# Reworking a helical minibinder against a YaeQ family protein

The target, a YaeQ family protein from Motiliproteus: MARGSRIFKLKLYLSDMDRHCYEQLDLTLAQHPSESEQRLLTRLLAFGLEYEPGLAFGGGVSSTDEAPIWLRNDFDEVQHWIEIGQPDLERLAKLHKRHPRLSLYAYGANAHRWWHQHQASLSALPKLRFYQLDNTVIETLSEGLRSGAEVQLNRQDDLLYLSVADKQAEMPLTRLLPEA

The starting design, a 72-residue minibinder: MPKEIFLEFLEGLKEAKNEEELNDFYNHFNRIIFREYKKTSDPEEREEYKEMIEELFRAFARSKDRLAREAR

In silico complex, binder last:
Amino acid sequence: MARGSRIFKLKLYLSDMDRHCYEQLDLTLAQHPSESEQRLLTRLLAFGLEYEPGLAFGGGVSSTDEAPIWLRNDFDEVQHWIEIGQPDLERLAKLHKRHPRLSLYAYGANAHRWWHQHQASLSALPKLRFYQLDNTVIETLSEGLRSGAEVQLNRQDDLLYLSVADKQAEMPLTRLLPEA
Amino acid sequence: MPKEIFLEFLEGLKEAKNEEELNDFYNHFNRIIFREYKKTSDPEEREEYKEMIEELFRAFARSKDRLAREAR
Repeated sequence: MARGSRIFKLKLYLSDMDRHCYEQLDLTLAQHPSESEQRLLTRLLAFGLEYEPGLAFGGGVSSTDEAPIWLRNDFDEVQHWIEIGQPDLERLAKLHKRHPRLSLYAYGANAHRWWHQHQASLSALPKLRFYQLDNTVIETLSEGLRSGAEVQLNRQDDLLYLSVADKQAEMPLTRLLPEA
Repeated sequence: MPKEIFLEFLEGLKEAKNEEELNDFYNHFNRIIFREYKKTSDPEEREEYKEMIEELFRAFARSKDRLAREAR
């Protein structure tokens, strides 16, 4: 089995005015050979949007015991589990029960349909914070993603300005759960 | 960071002639401010830099809206 994860060393310039969070972060991401560039970008953006000191990327894409992104305290107790994509609902419910904070960032061409198909089940998870990212923006910006890239993420009133290398886009940060 | 240099950044964004130039100026100026921000641990200086980062982005957003209206 290949251990051919591709290593991305990135600079993230984070300006989150909604949280008063401003950081320049030097990040290292491992891309598993089965992980698309769109998923990798989504992981990076979710990391920035949820950033607080101690937030970390998980170790493996195949492990059900490690989050894509998580915050753990000094005793290795998970404080926030952040999932990416369209996970199995039974697994998501177990994560919801087990952890004090659970967030999900959906992306991809099928994310909207997945949401509508599972809306009742997802809405039954009161602690879940569920976000959906614009597929066209993710596809476009992931084309600029390469090791050494500089990424800018600005948030104001839930409007995002994104720059990945020499590509730029705006999109809303769409929170589907909890409902307004 | 000298205030007069920051004011020049704001004027550059206001005077940008098209969206490509505006994006390039903003990205460049923002990197400079973050570089200085990362160098200091003094809480008052860090708050001043955060205010500069916010103000720079708001000026960028205003110029982006202006250029969009002029293009239409």

The site lay mostly on the target's strands, running from Y13, Y22 and Q24, past M17 in a loop, to Q152, N154, Y161 and Q168. The binder met it with helices 2 and 3. All structures and binding outcomes here were predicted by a model rather than measured. Each trial mutated the binder and was compared with the working design, the best one so far.

Trial 1. For E to A at position 20 with N to F at position 27, both in helix 2, the predicted call was that binding went down. E20 had no regular partner, while N27 had hydrogen-bonded to target Y161 and rested against Q152. Phenylalanine cannot make that bond, but the variant could not be placed reliably, leaving the cause uncertain. Both mutations were dropped.

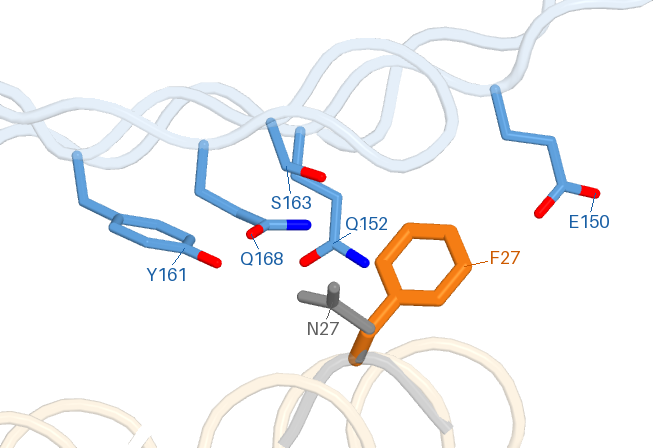
N to F at position 27, overlaid on the earlier pose near target Q152, Y161 and Q168, with the old side chain gray, the new one orange and target residues blue. Throughout, dashed lines are the polar contacts of just the one model drawn; the discussion ignores those that don't recur across predictions.

Trial 2. The variant with K to E at position 50 and I to P at position 53 showed far poorer predicted binding. Both original helix 3 residues had leaned on target Y22. No trustworthy pose emerged; proline probably disrupted the helix, though the charge reversal may also have hurt. Neither was kept.

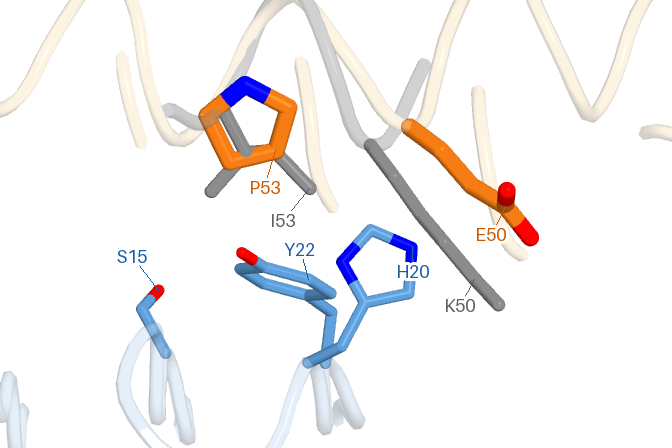
K to E at position 50 and I to P at position 53, overlaid on the earlier pose near target H20 and Y22.

Trial 3. Once F to H at position 34 and I to L at position 53 were introduced, the binder was predicted to bind more tightly. F34, in helix 2, had covered target Y13, Y22, E23 and Q24. Histidine stayed against the tyrosines and added a hydrogen bond to S15, as a polar ring can. L53 still met Y22, while binder K38 lost its bond to Q24. The pair entered the working design with the credit undivided.

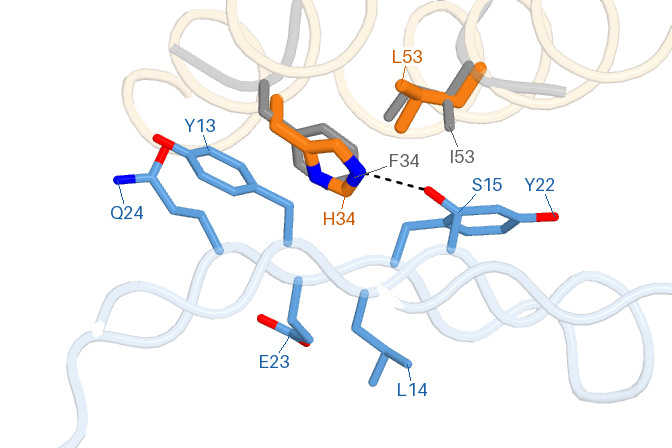
F to H at position 34 and I to L at position 53, with target Y13, S15, Y22 and Q24.

Trial 4. For N to F at position 27 alone, the model's call was a steep fall in binding. N27 had been hydrogen-bonding to target Q152 and Y161, and the variant found no dependable pose. In this setting, the ring apparently could not make up for the amide, so N27 stayed.

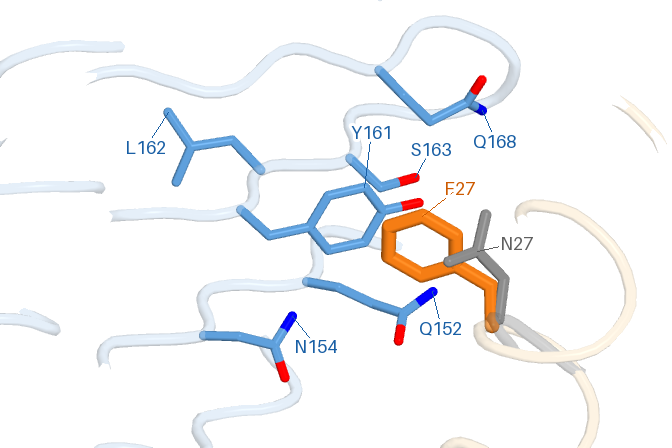
N to F at position 27, overlaid on the earlier pose near target Q152, Y161 and Q168.

Trial 5. The variant with D to N at position 24 showed much poorer computed binding. This helix 2 aspartate had no lasting contact with the target, yet removing its charge left the binder's placement uncertain. The contacts do not explain this, and D24 was retained.

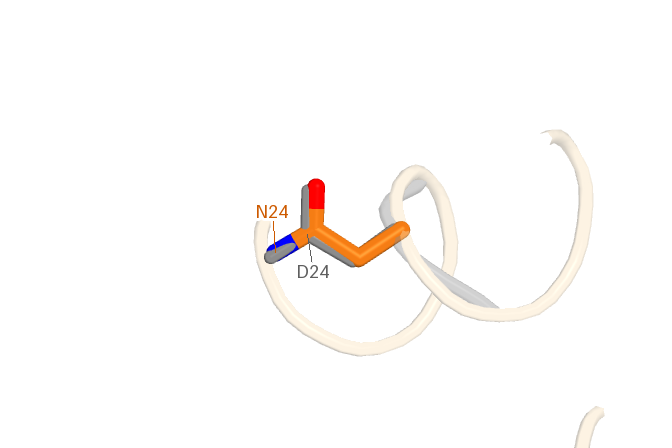
D to N at position 24, overlaid on the earlier pose, with no target residue close enough to draw.

Trial 6. With N to H at position 27 and N to Q at position 30, the binder became a far weaker one in the prediction. Both helix 2 asparagines had hydrogen-bonded to target Q152, and N27 to Y161 too. The replacements were polar but larger, and may have spoiled the spacing, though there was no reliable pose to check. Both were discarded.

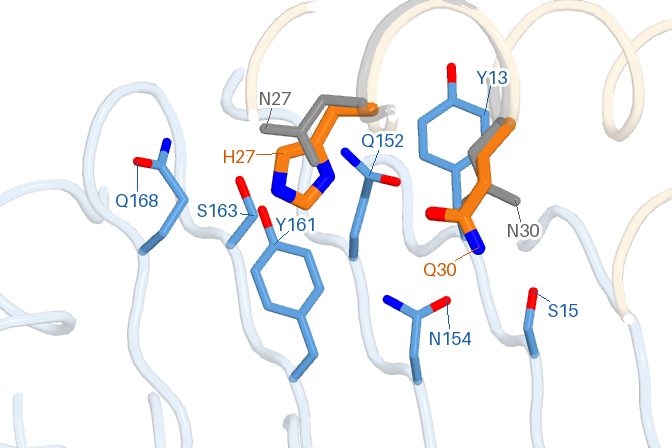
N to H at position 27 and N to Q at position 30, overlaid on the earlier pose near target Q152, N154 and Y161.

Trial 7. For Y to F at position 26 with A to I at position 61, predicted binding was sharply down. Y26, in helix 2, had hydrogen-bonded to target N154 and lain against N154 and Y161; A61, in helix 3, had no consistent partner. Without a credible pose, the lost hydroxyl and the added bulk were both suspects. The pair was set aside.

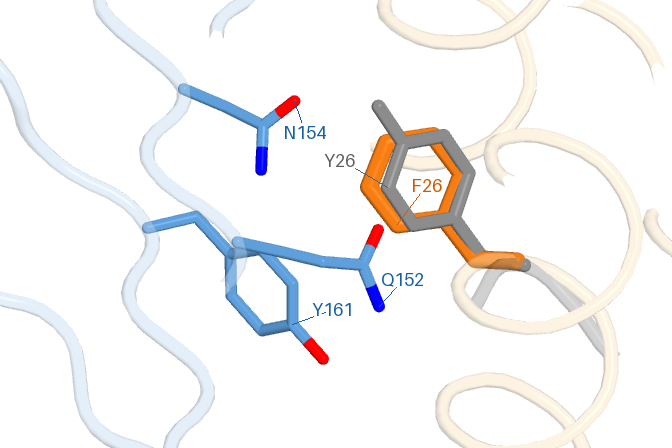
Y to F at position 26, overlaid on the earlier pose near target Q152, N154 and Y161.

Trial 8. The variant with Y to F at position 26 and F to I at position 57 showed far better predicted binding. F26 still touched target N154, without the hydrogen bond. In helix 3, I57 kept the old ring's contacts with M17, N154 and Q156. Both positions let go of Y161, which binder K64 now met. Binder N30 gained a bond to N154, and the N27 side chain switched from Q152 and Y161 to Q168. The smaller residues may have let the helices settle differently. Both were carried forward, and their success suggests that the bulk at 61 contributed to the failure of trial 7.

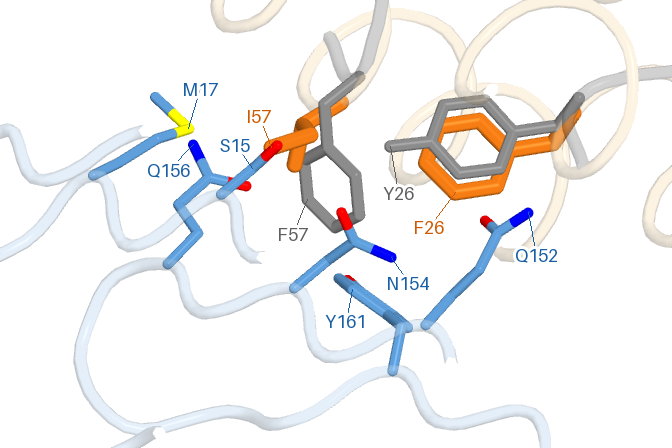
Y to F at position 26 and F to I at position 57, with target M17, N154, Q156 and Y161.

Trial 9. Once K to V at position 50 was introduced, the modelled binding became tighter. Valine lay against target Y22, as lysine had, so the contacts alone do not explain the gain. A compact, uncharged side chain may simply suit that ring better. V50 joined the working design.

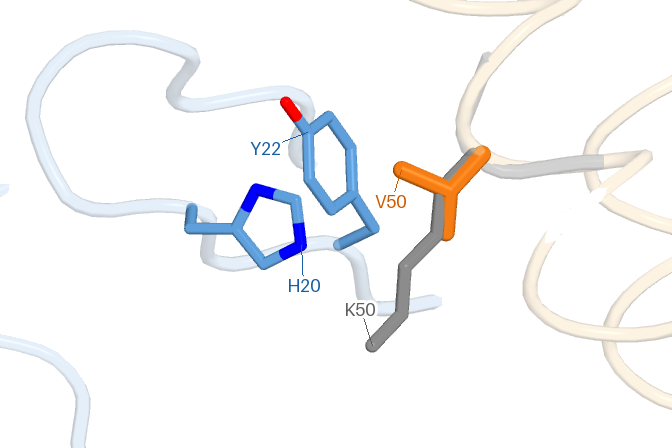
K to V at position 50, with target H20 and Y22.

Trial 10. The call for A to N at position 61 was a large drop in predicted binding. Alanine had only grazed target Q156 and Y161, and asparagine made a hydrogen bond to Q156. However, binder N30 lost its bond to N154, and N27 swung from Q168 back to Q152 and Y161. The larger residue seems to have undone part of the arrangement from trial 8. A61 stayed.

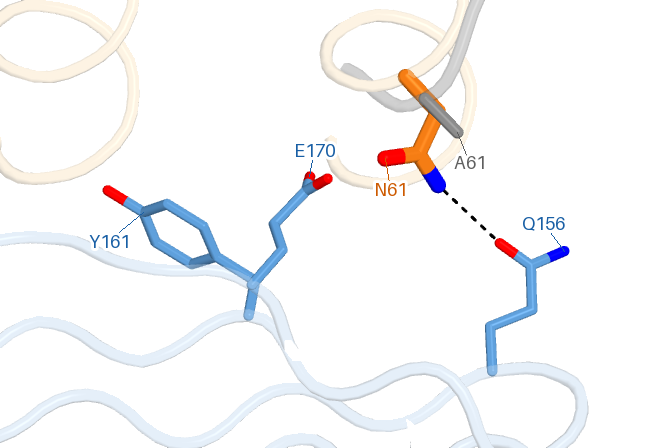
A to N at position 61, with target Q156, Y161 and E170.

Trial 11. The variant with R to M at position 58 showed poorer computed binding. This helix 3 arginine had brushed target M17 and Q156. Methionine settled against M17, but neighboring I57 traded Q156 for Y161. That shift, or the lost charge, may have outweighed the new hydrophobic contact, and R58 was retained.

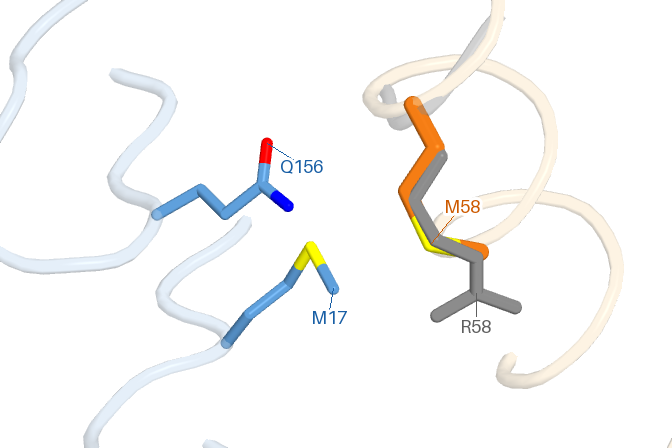
R to M at position 58, with target M17 and Q156.

Trial 12. With Y to E at position 37, the binder was expected to become a weaker one. The helix 2 tyrosine had rested on target Y22, whereas glutamate found no lasting partner, and binder H34 lost touch with L14. A charged side chain was probably a poor substitute for ring against ring. Y37 stayed.

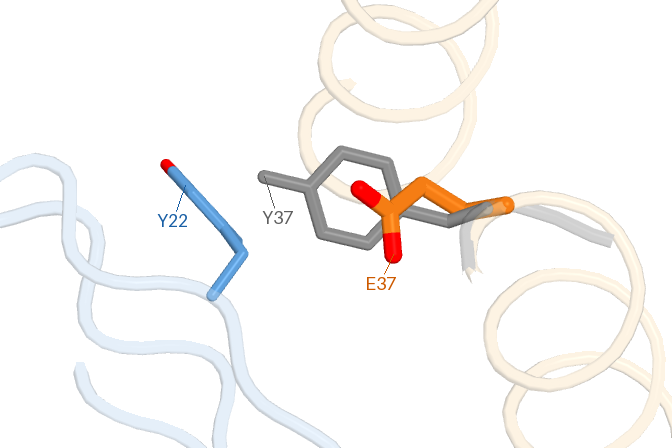
Y to E at position 37, with target Y22.

Trial 13. For N to F at position 27 in the current working design, the predicted call was that binding went up. The ring gave up asparagine's hydrogen bond to target Q168, kept the backbone bond to Q152, and spread across Q152, Y161, L162, S163 and Q168. Binder D24 now bonded to Q168 and H34 to Q24, while N23 drew away from Q168 and I57 from N154. Why the reversal from trial 4? Positions 26, 50 and 57 had changed since, and the N27 side chain no longer bonded to Q152 or Y161, so replacing it plausibly cost less. F27 was adopted.

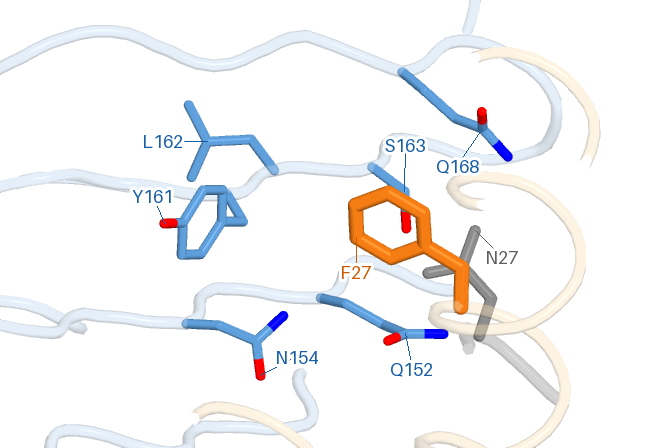
N to F at position 27, with target Q152, Y161, L162, S163 and Q168.

Trial 14. The variant with I to A at position 57 showed poorer predicted binding. Isoleucine had sat against target M17 and Q156, which alanine could hardly reach, and binder H34 again lost L14. A lone methyl group probably left the space underfilled, so I57 remained.

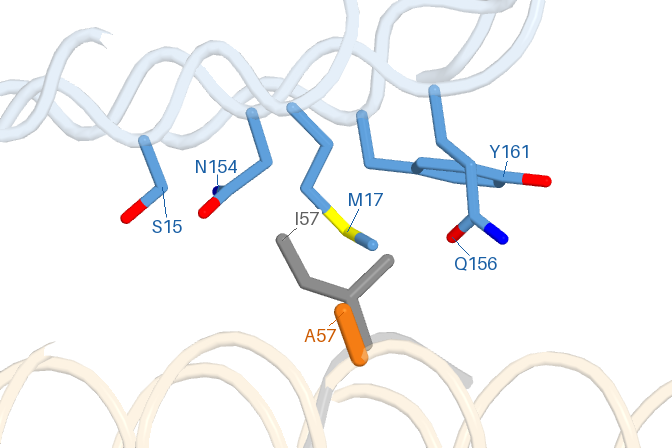
I to A at position 57, with target M17, N154 and Q156.

Trial 15. Once N to L at position 23 and L to Y at position 53 were introduced, the binder became far weaker in the model. N23, in helix 2, had only skimmed target Q168, while L53 had nestled against Y22. Tyrosine may have been too large there, but with no secure pose neither mutation could be singled out. Both were dropped.

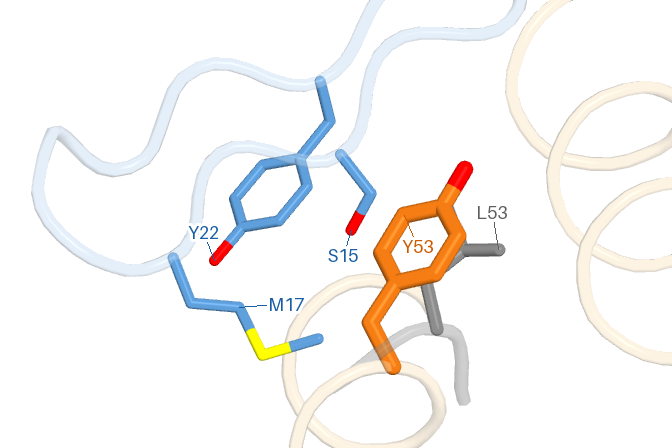
L to Y at position 53, overlaid on the earlier pose near target S15, M17 and Y22.

Trial 16. For R to Y at position 35, predicted binding was essentially flat. The helix 2 arginine had formed a salt bridge with target E150 and both touched and hydrogen-bonded to Y13. Tyrosine held none of these contacts, but binder R31 moved closer against E150, perhaps compensating. The working design kept R35.

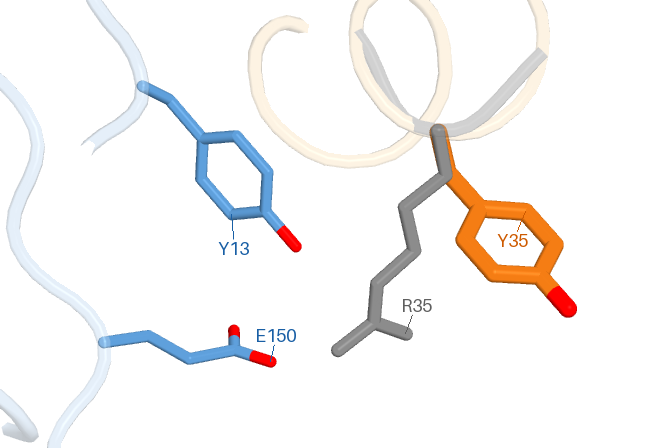
R to Y at position 35, with target Y13 and E150.

The best design overall came from trial 13, with a confidently modelled interface and far better predicted binding than the start. It carried F26, F27, H34, V50, L53 and I57.

Its sequence: MPKEIFLEFLEGLKEAKNEEELNDFFFHFNRIIHREYKKTSDPEEREEYVEMLEELIRAFARSKDRLAREAR

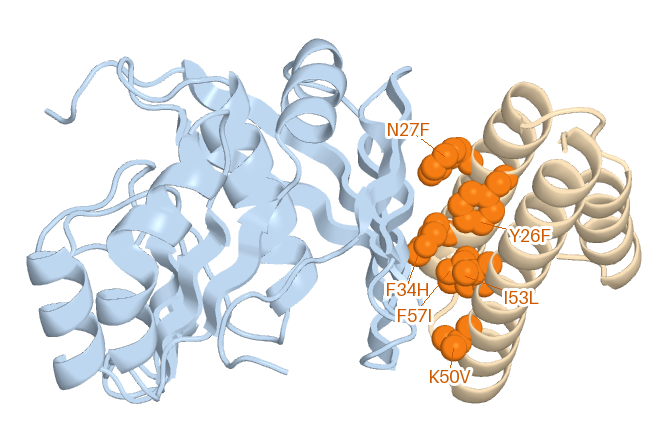
The whole final complex, with the target pale blue, the binder pale orange and the side chains that differ from the start as orange spheres.

So what does this target want? Around its Y22, the predictions favor hydrophobic cover from the binder: an aromatic ring at 37 and compact aliphatic residues at 50 and 53. Against target M17 and Q156, they favor a medium-sized hydrophobic residue at 57. Phenylalanine at 27 suited the surface around target Y161, but only once F26, V50 and I57 were in place.

The favored design also had polar side chains facing polar partners. Binder H34 bonded to target S15 and Q24, N30 to Q152 and N154, D24 to Q168, and E54 to H20 and Y22. Salt bridges joined binder R31, K38 and K64 to target E150, D26 and E170 respectively, while the one from R35 appeared dispensable.

The predictions argue against enlarging A61, shrinking I57 to alanine, neutralizing D24, or putting glutamate at 37 or methionine at 58. Proline and tyrosine at 53 are also suspect, though each was tried only in a pair. An added contact did not guarantee a predicted gain, and each mutation was best judged alongside what its neighbors did.